A phenylalanine on a helix of the DUF4347 domain-containing protein from Blastopirellula lay amid the site addressed by this nanobody, with methionines on one side and acidic residues farther along the helix. All structures and binding effects described here came from computation rather than measurement.

Target sequence: MSYGQMILLTAADPWDLERLEAHLCADCEAEPEIGMLISSSPEGARFLELQWEDWAIAVVYESGDIVRQESAEIAQSFAEFREDQERIANCSQRIIVMASDDPEMEHFHDFALLIESLEKLPGAVLFDPENETFS

Starting nanobody: QVQLVESGGGLVQAGGSLRLSCAASGSIFSRYDMGWYRQAPGKERELVAAISAPLGITYYADSVKGRFTISRDNAKNTVYLQMNSLKPEDTAVYYCAALDRNDRPLYWGQGTQVTVSS

Backbone model:
Amino acid sequence: MSYGQMILLTAADPWDLERLEAHLCADCEAEPEIGMLISSSPEGARFLELQWEDWAIAVVYESGDIVRQESAEIAQSFAEFREDQERIANCSQRIIVMASDDPEMEHFHDFALLIESLEKLPGAVLFDPENETFS
Amino acid sequence: QVQLVESGGGLVQAGGSLRLSCAASGSIFSRYDMGWYRQAPGKERELVAAISAPLGITYYADSVKGRFTISRDNAKNTVYLQMNSLKPEDTAVYYCAALDRNDRPLYWGQGTQVTVSS
Repeated sequence: MSYGQMILLTAADPWDLERLEAHLCADCEAEPEIGMLISSSPEGARFLELQWEDWAIAVVYESGDIVRQESAEIAQSFAEFREDQERIANCSQRIIVMASDDPEMEHFHDFALLIESLEKLPGAVLFDPENETFS
Repeated sequence: QVQLVESGGGLVQAGGSLRLSCAASGSIFSRYDMGWYRQAPGKERELVAAISAPLGITYYADSVKGRFTISRDNAKNTVYLQMNSLKPEDTAVYYCAALDRNDRPLYWGQGTQVTVSS
């Protein structure tokens, strides 16, 4: 049992992991027990990691043509009756939030608070790729 | 204090559907994260699904992902569980719960029986 969320950043202003870290630190809604830092995977992909003693969240920032192509597919398939369908379709930057397994739901409130903080970003649109729903 | 009343349980054939409702009264419903739990005979009560306030972020146990959908209607002070593709192992008493700040159950309903025949 794990958590996942996509945040489409539909405003034009570009983001990056350093700017996301600054936002989350200033907002202070999600407060990991151990800390928050920018890390790298063994393959070299960068992500922002929020750590608790027995649990962690990875926040990944993605941008570019692949993100735009996938955003167009999401808009066509799942945003047909939304007023912001075209803004979603043209989105070229997004955040992917992934968490380690949480079978006893010990960290649902921590995950929800992080998503609330990211929802405050300009033009943020929340999409659950597993259930294929918007919030 | 919140009072919770579940409804919509019953007997259904495998592959069928049911929709459970949980009506809340008392305190401000819209401030609580809400959960559905179930307890089969001889087993411990287990989490089925949860939904956050205010954004409606959802959580599902692996055993129900893709089959069950939790939702809430804050205007009606009600949380729902749509159960599709039901299996005999879904047979249990289903309980609605209002959750505290750490998403632990704070208030419970009385439960509604769901029985899925093969």

Numbering ran sequentially along each chain, without an antibody scheme. Initially, the binder's CDR2 residues Ala50, Ser52, Ile57 and Tyr59 gathered around target Phe108, joined by Asp103 from CDR3. In the framework, Lys65 formed a salt bridge with target Glu130. This nanobody served as the first lead.

The first design, D33N/L55V/D103F, was far inferior by the score. Binder Leu55 had rested against target Ile115, Glu116 and Glu119, and binder Asp103 had hydrogen-bonded to the backbone of target His109. A phenylalanine side chain cannot make that bond, but no reliable pose emerged to show which swap mattered.

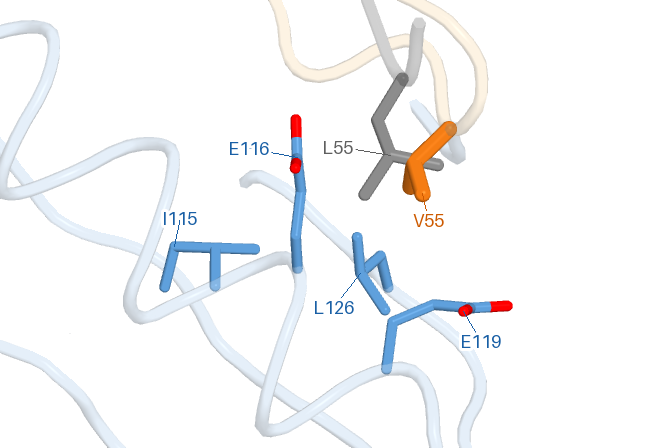
L55V beside target Ile115, Glu116 and Glu119, with the old side chain gray, the new one orange and target residues blue. Throughout, dashed lines are the polar contacts of just the one model drawn; a bond that most other predictions lack is treated as absent in the text.

L55D/Y59F, both in CDR2, was expected to hurt. Binder Tyr59 had touched target Met1, Tyr3, Met105 and Phe108 and bonded to the Asp102 backbone. The new pose was uncertain, though removing a hydroxyl and placing an acid near target glutamates were both plausible costs.

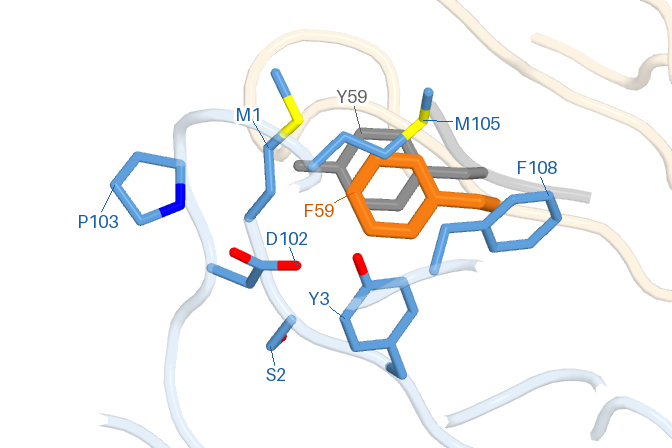
Y59F among target Met1, Tyr3, Asp102, Met105 and Phe108.

In CDR3, N102R/D103G was inferior to the start by the score. Binder Asn102 had only grazed target His109, whereas Asp103 had packed against it. Glycine may have sacrificed that contact and loosened the loop, but the variant could not be placed confidently.

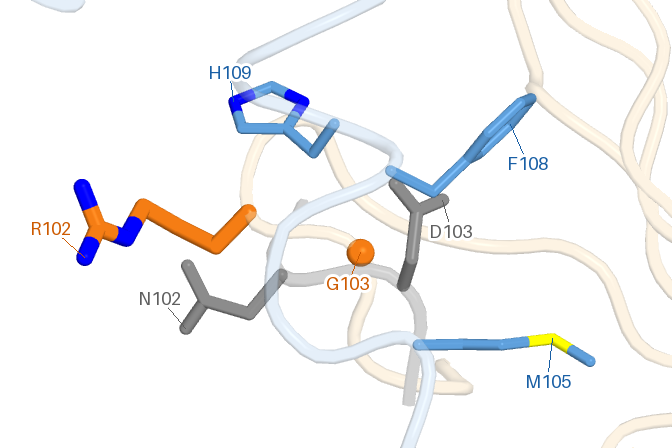
N102R/D103G near target Met105, Phe108 and His109.

Next came I51N/R101N/D103Y, which was expected to hurt greatly. Binder Ile51 and Arg101 had scarcely met the target, so the most direct interface change was the replacement of Asp103 by a bulky ring. With no dependable pose, the cause stayed open.

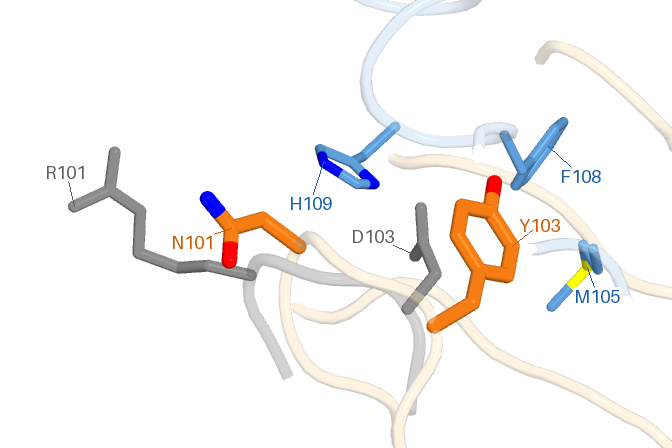
R101N/D103Y laid onto the earlier pose, beside target Phe108 and His109.

By the score, L55A/N102R was inferior, leaving the start as the current lead. Alanine probably could not reach across the target helix as binder Leu55 had, although the pose was unresolved and the arginine might have contributed.

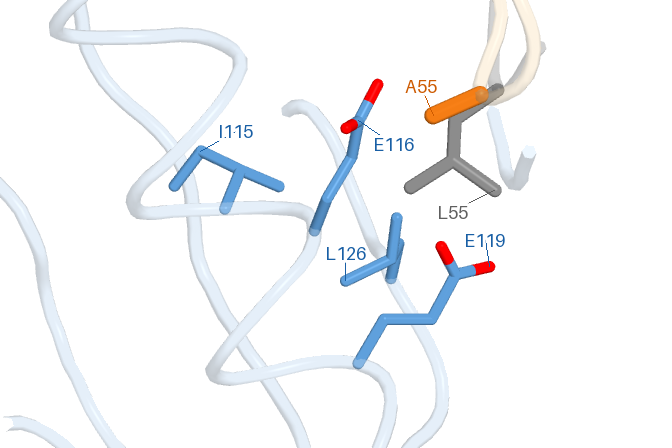
L55A facing target Ile115, Glu116 and Glu119.

Y32L/D33E/P54V was superior by the score and became the current lead. In CDR1, Asp33 had only brushed target Phe108, whereas the longer Glu33 packed against it and His109 and hydrogen-bonded to the histidine. Binder Val54 settled on target Glu116, which proline had hardly reached, and position 32 made no lasting contact. Closer packing plausibly outweighed a lost bond between binder Asp62 and target Met1.

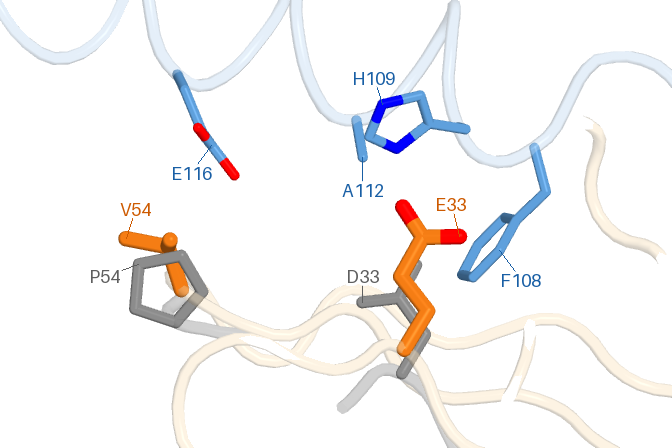
D33E/P54V with target Phe108, His109 and Glu116.

The single CDR1 swap I28T was expected to help and was carried forward. Neither isoleucine nor threonine touched the target steadily, so the contacts did not explain the gain.

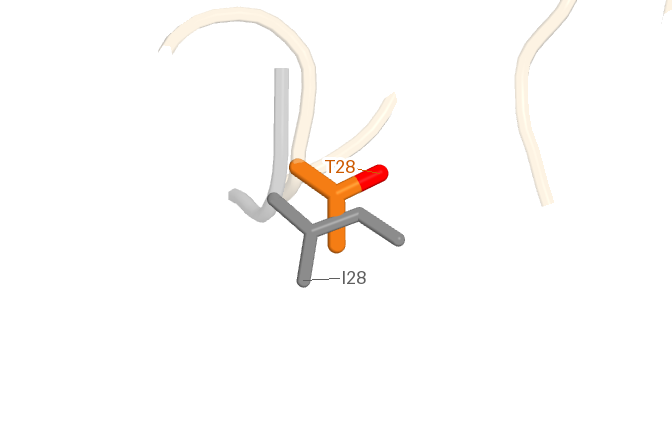
I28T, with no target residue close enough to draw.

Adding A50L/P105A gave a design superior by the score, and it took over as the current lead. Binder Ala50 had contacted target Met105 and Phe108, and Leu50 extended to Met1 and Tyr3 as well, perhaps filling this hydrophobic patch better. Binder position 105 stayed off the interface, though losing proline could have altered CDR3. The pose shifted, with binder Tyr37 gaining a bond to the backbone of target Glu104 and binder Glu33 losing its hydrogen bond.

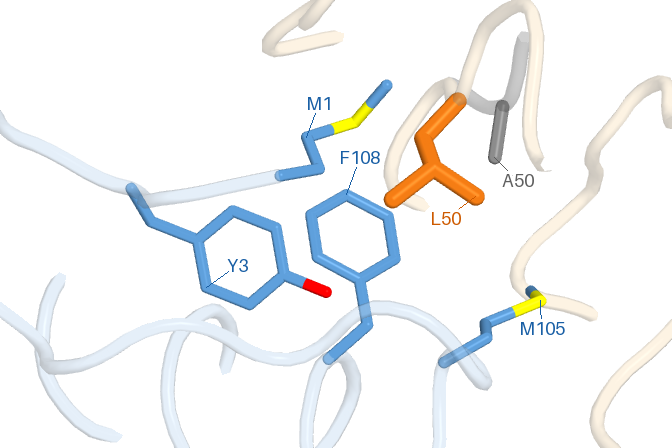
A50L among target Met1, Tyr3, Met105 and Phe108.

L50V/S52L/L106R was expected to hurt. The shorter binder Val50 no longer reached target Tyr3, and CDR2 lost contacts with target Ile115 and Glu119. Binder Leu52 added target Ala112, and binder Arg106 bonded to the backbone of target Glu104, but these gains apparently did not compensate.

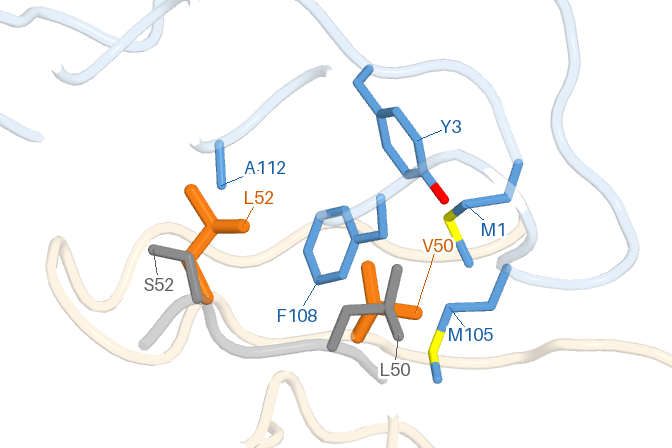
L50V/S52L near target Tyr3, Phe108 and Ala112.

The combination E33D/V54R/L55V was inferior by the score. Binder Arg54 gained a salt bridge to target Glu116, but binder Val55 exchanged target Ile115 for Leu126, and binder Asp33 traded packing against target His109 for a hydrogen bond. The pose shifted, and binder Tyr37 lost its contacts. An attractive charge pair thus did not guarantee a better design.

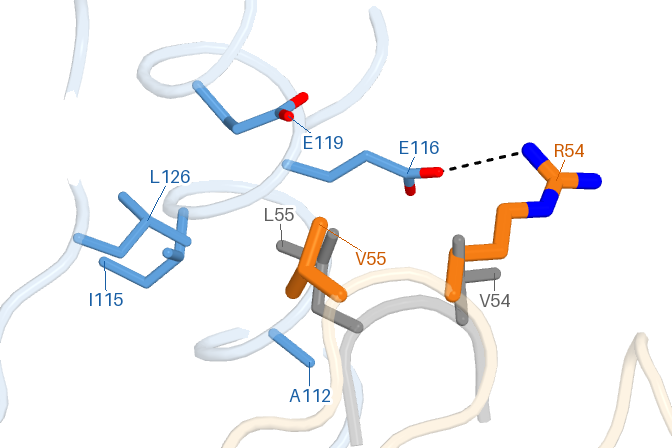
V54R/L55V beside target Ile115, Glu116, Glu119 and Leu126.

With L55P/R101Q, the design was far inferior by the score. In the current lead, Leu55 lay on the target helix and Arg101 paired with target Glu116. The variant adopted a different pose, with Pro55 against target Phe78 and Glu132, and Gln101 against target Glu62, Ser63 and Val67. Losing both holds on the helix may have displaced it.

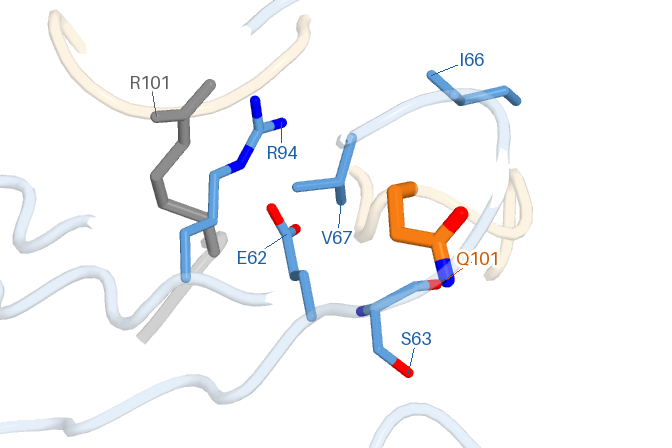
R101Q near target Glu62, Ser63 and Val67, with the old binder laid onto the new pose.

L50M/S52R/Y59H was expected to hurt badly. All three original CDR2 residues had touched target Phe108. Arginine in place of a small serine might have crowded that ring, but there was no trustworthy pose to check.

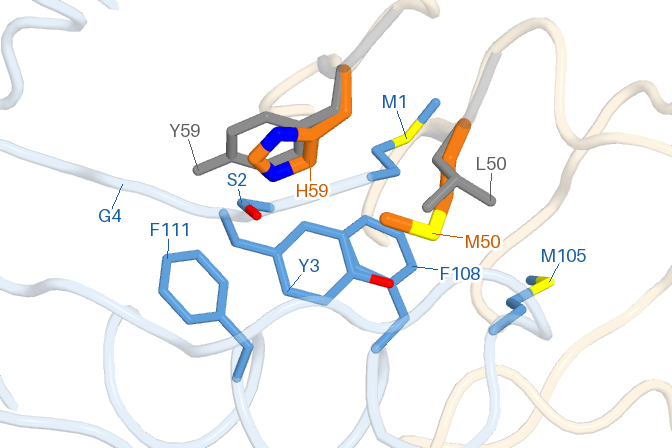
L50M/Y59H laid onto the earlier pose, near target Tyr3, Met105 and Phe108.

The score put M34P/L50A/S52H far below the current lead. Binder Met34 had only skimmed target Met105, but proline there could have disturbed the fold. The other swaps shortened Leu50 and enlarged Ser52 beside target Phe108. No convincing pose resulted.

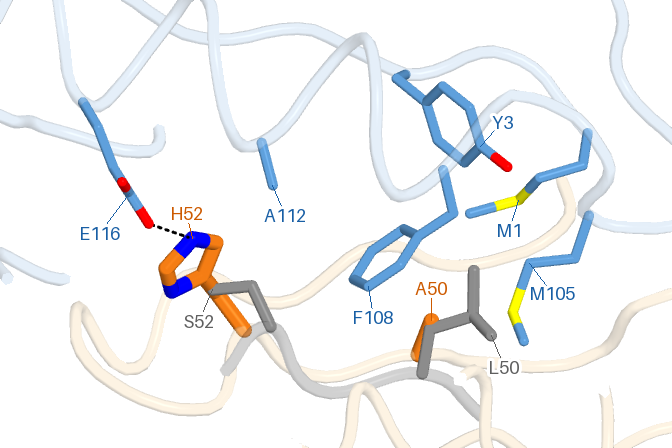
L50A/S52H with target Tyr3, Met105, Phe108 and Ala112.

V54K/Y59F was inferior by the score. Binder Lys54 touched target Glu116 as valine had. Binder Tyr59 by now bonded to the backbone of target Gly4, and phenylalanine lost that bond along with contacts to target Phe108 and Phe111. This suggested that the hydroxyl had helped seat the ring.

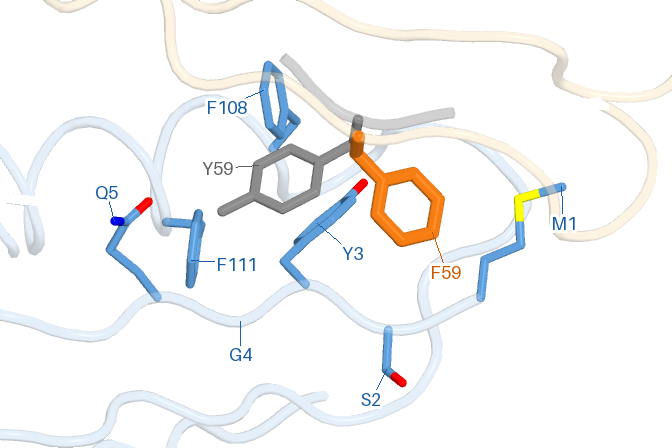
Y59F beside target Tyr3, Gly4, Phe108 and Phe111.

On its own, M34V left the score about level and was not kept. Both side chains at this CDR1 position made only glancing contact with target Met105.

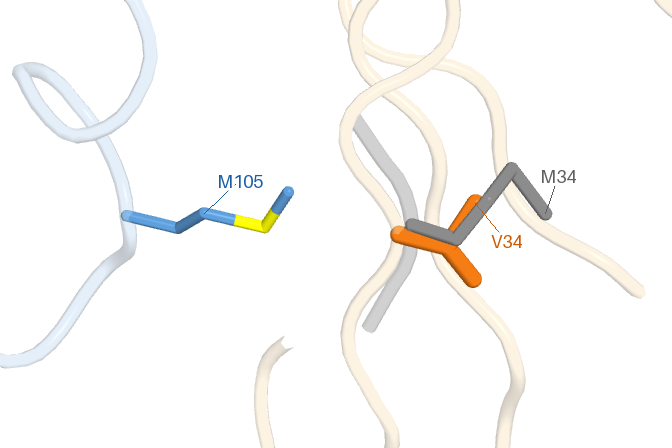
M34V near target Met105.

L55I/Y59L was expected to hurt substantially. Binder Ile55 lost target Glu119, while binder Leu59 retained only target Tyr3 and made no bond to Gly4. Hydrophobic character alone seemed insufficient for this pair of positions.

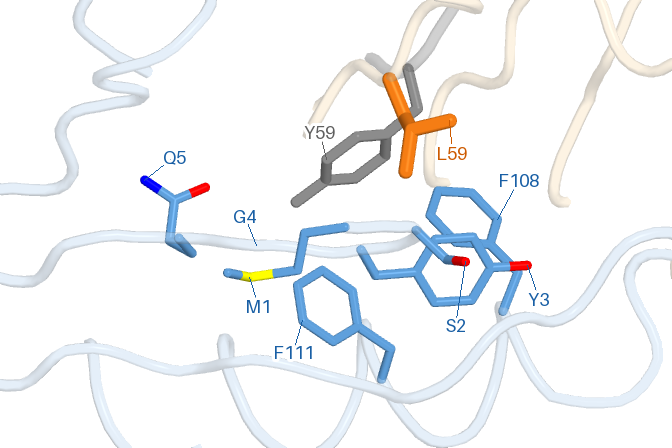
Y59L among target Tyr3, Gly4, Phe108 and Phe111.

Y59Q/A97L was superior by the score and was adopted. Binder Gln59 gave up target Met1 but preserved the Gly4 backbone bond and the packing against Tyr3, Phe108 and Phe111, so an aromatic ring appeared dispensable. In CDR3, Leu97 reached target Met105, where alanine had made no steady contact. Binder Leu47 also gained that methionine, while binder Tyr37 lost it. Neither swap could be credited separately.

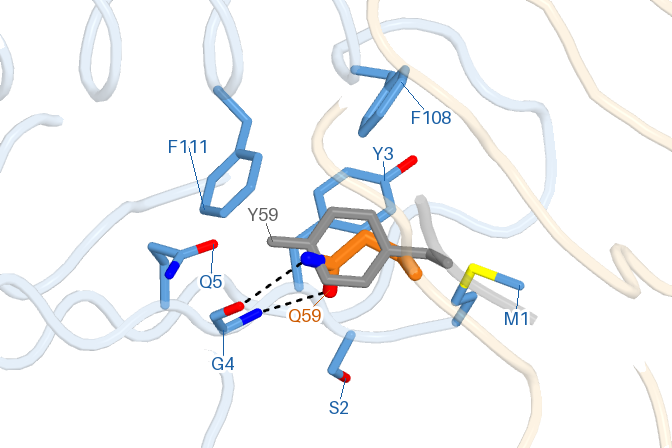
Y59Q among target Tyr3, Gly4, Phe108 and Phe111.

That design was the best overall and far superior to the start by the score. It carried I28T/Y32L/D33E/A50L/P54V/Y59Q/A97L/P105A and had a confidently predicted interface.

Final nanobody: QVQLVESGGGLVQAGGSLRLSCAASGSTFSRLEMGWYRQAPGKERELVALISAVLGITQYADSVKGRFTISRDNAKNTVYLQMNSLKPEDTAVYYCLALDRNDRALYWGQGTQVTVSS

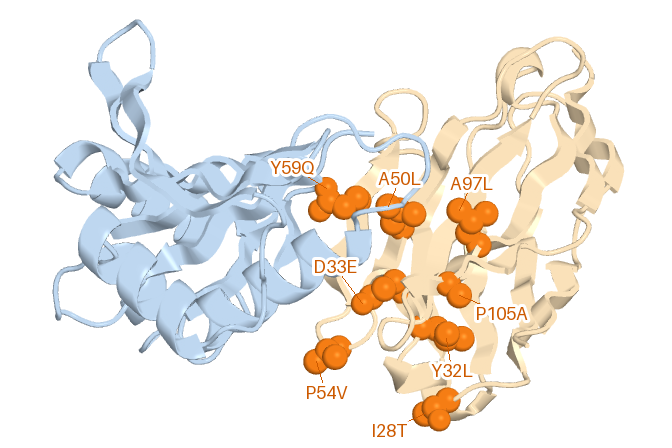
The final complex, with the target pale blue, the binder pale orange and side chains that differ from the start as orange spheres.

The predictions favored a binder that enclosed target Phe108 and Met105, using leucines at 47, 50 and 97, a small serine at 52 and a glutamate at 33 long enough to lie against target His109. At binder position 59, they preferred glutamine or tyrosine, which could both pack and bond to the backbone of target Gly4. Along the helix, binder Val54, Leu55 and Ile57 together covered target Ile115, Glu116 and Glu119. Around this core, binder Arg45, Lys65, Arg101 and Arg104 paired with target Glu104, Glu130, Glu116 and Asp110, respectively.

The predictions disfavored designs that replaced binder Leu55 or Asp103, enlarged Ser52, moved away from Leu50, or put phenylalanine, leucine or histidine at 59. Those swaps always came with others, so each was a reason for caution rather than an established rule.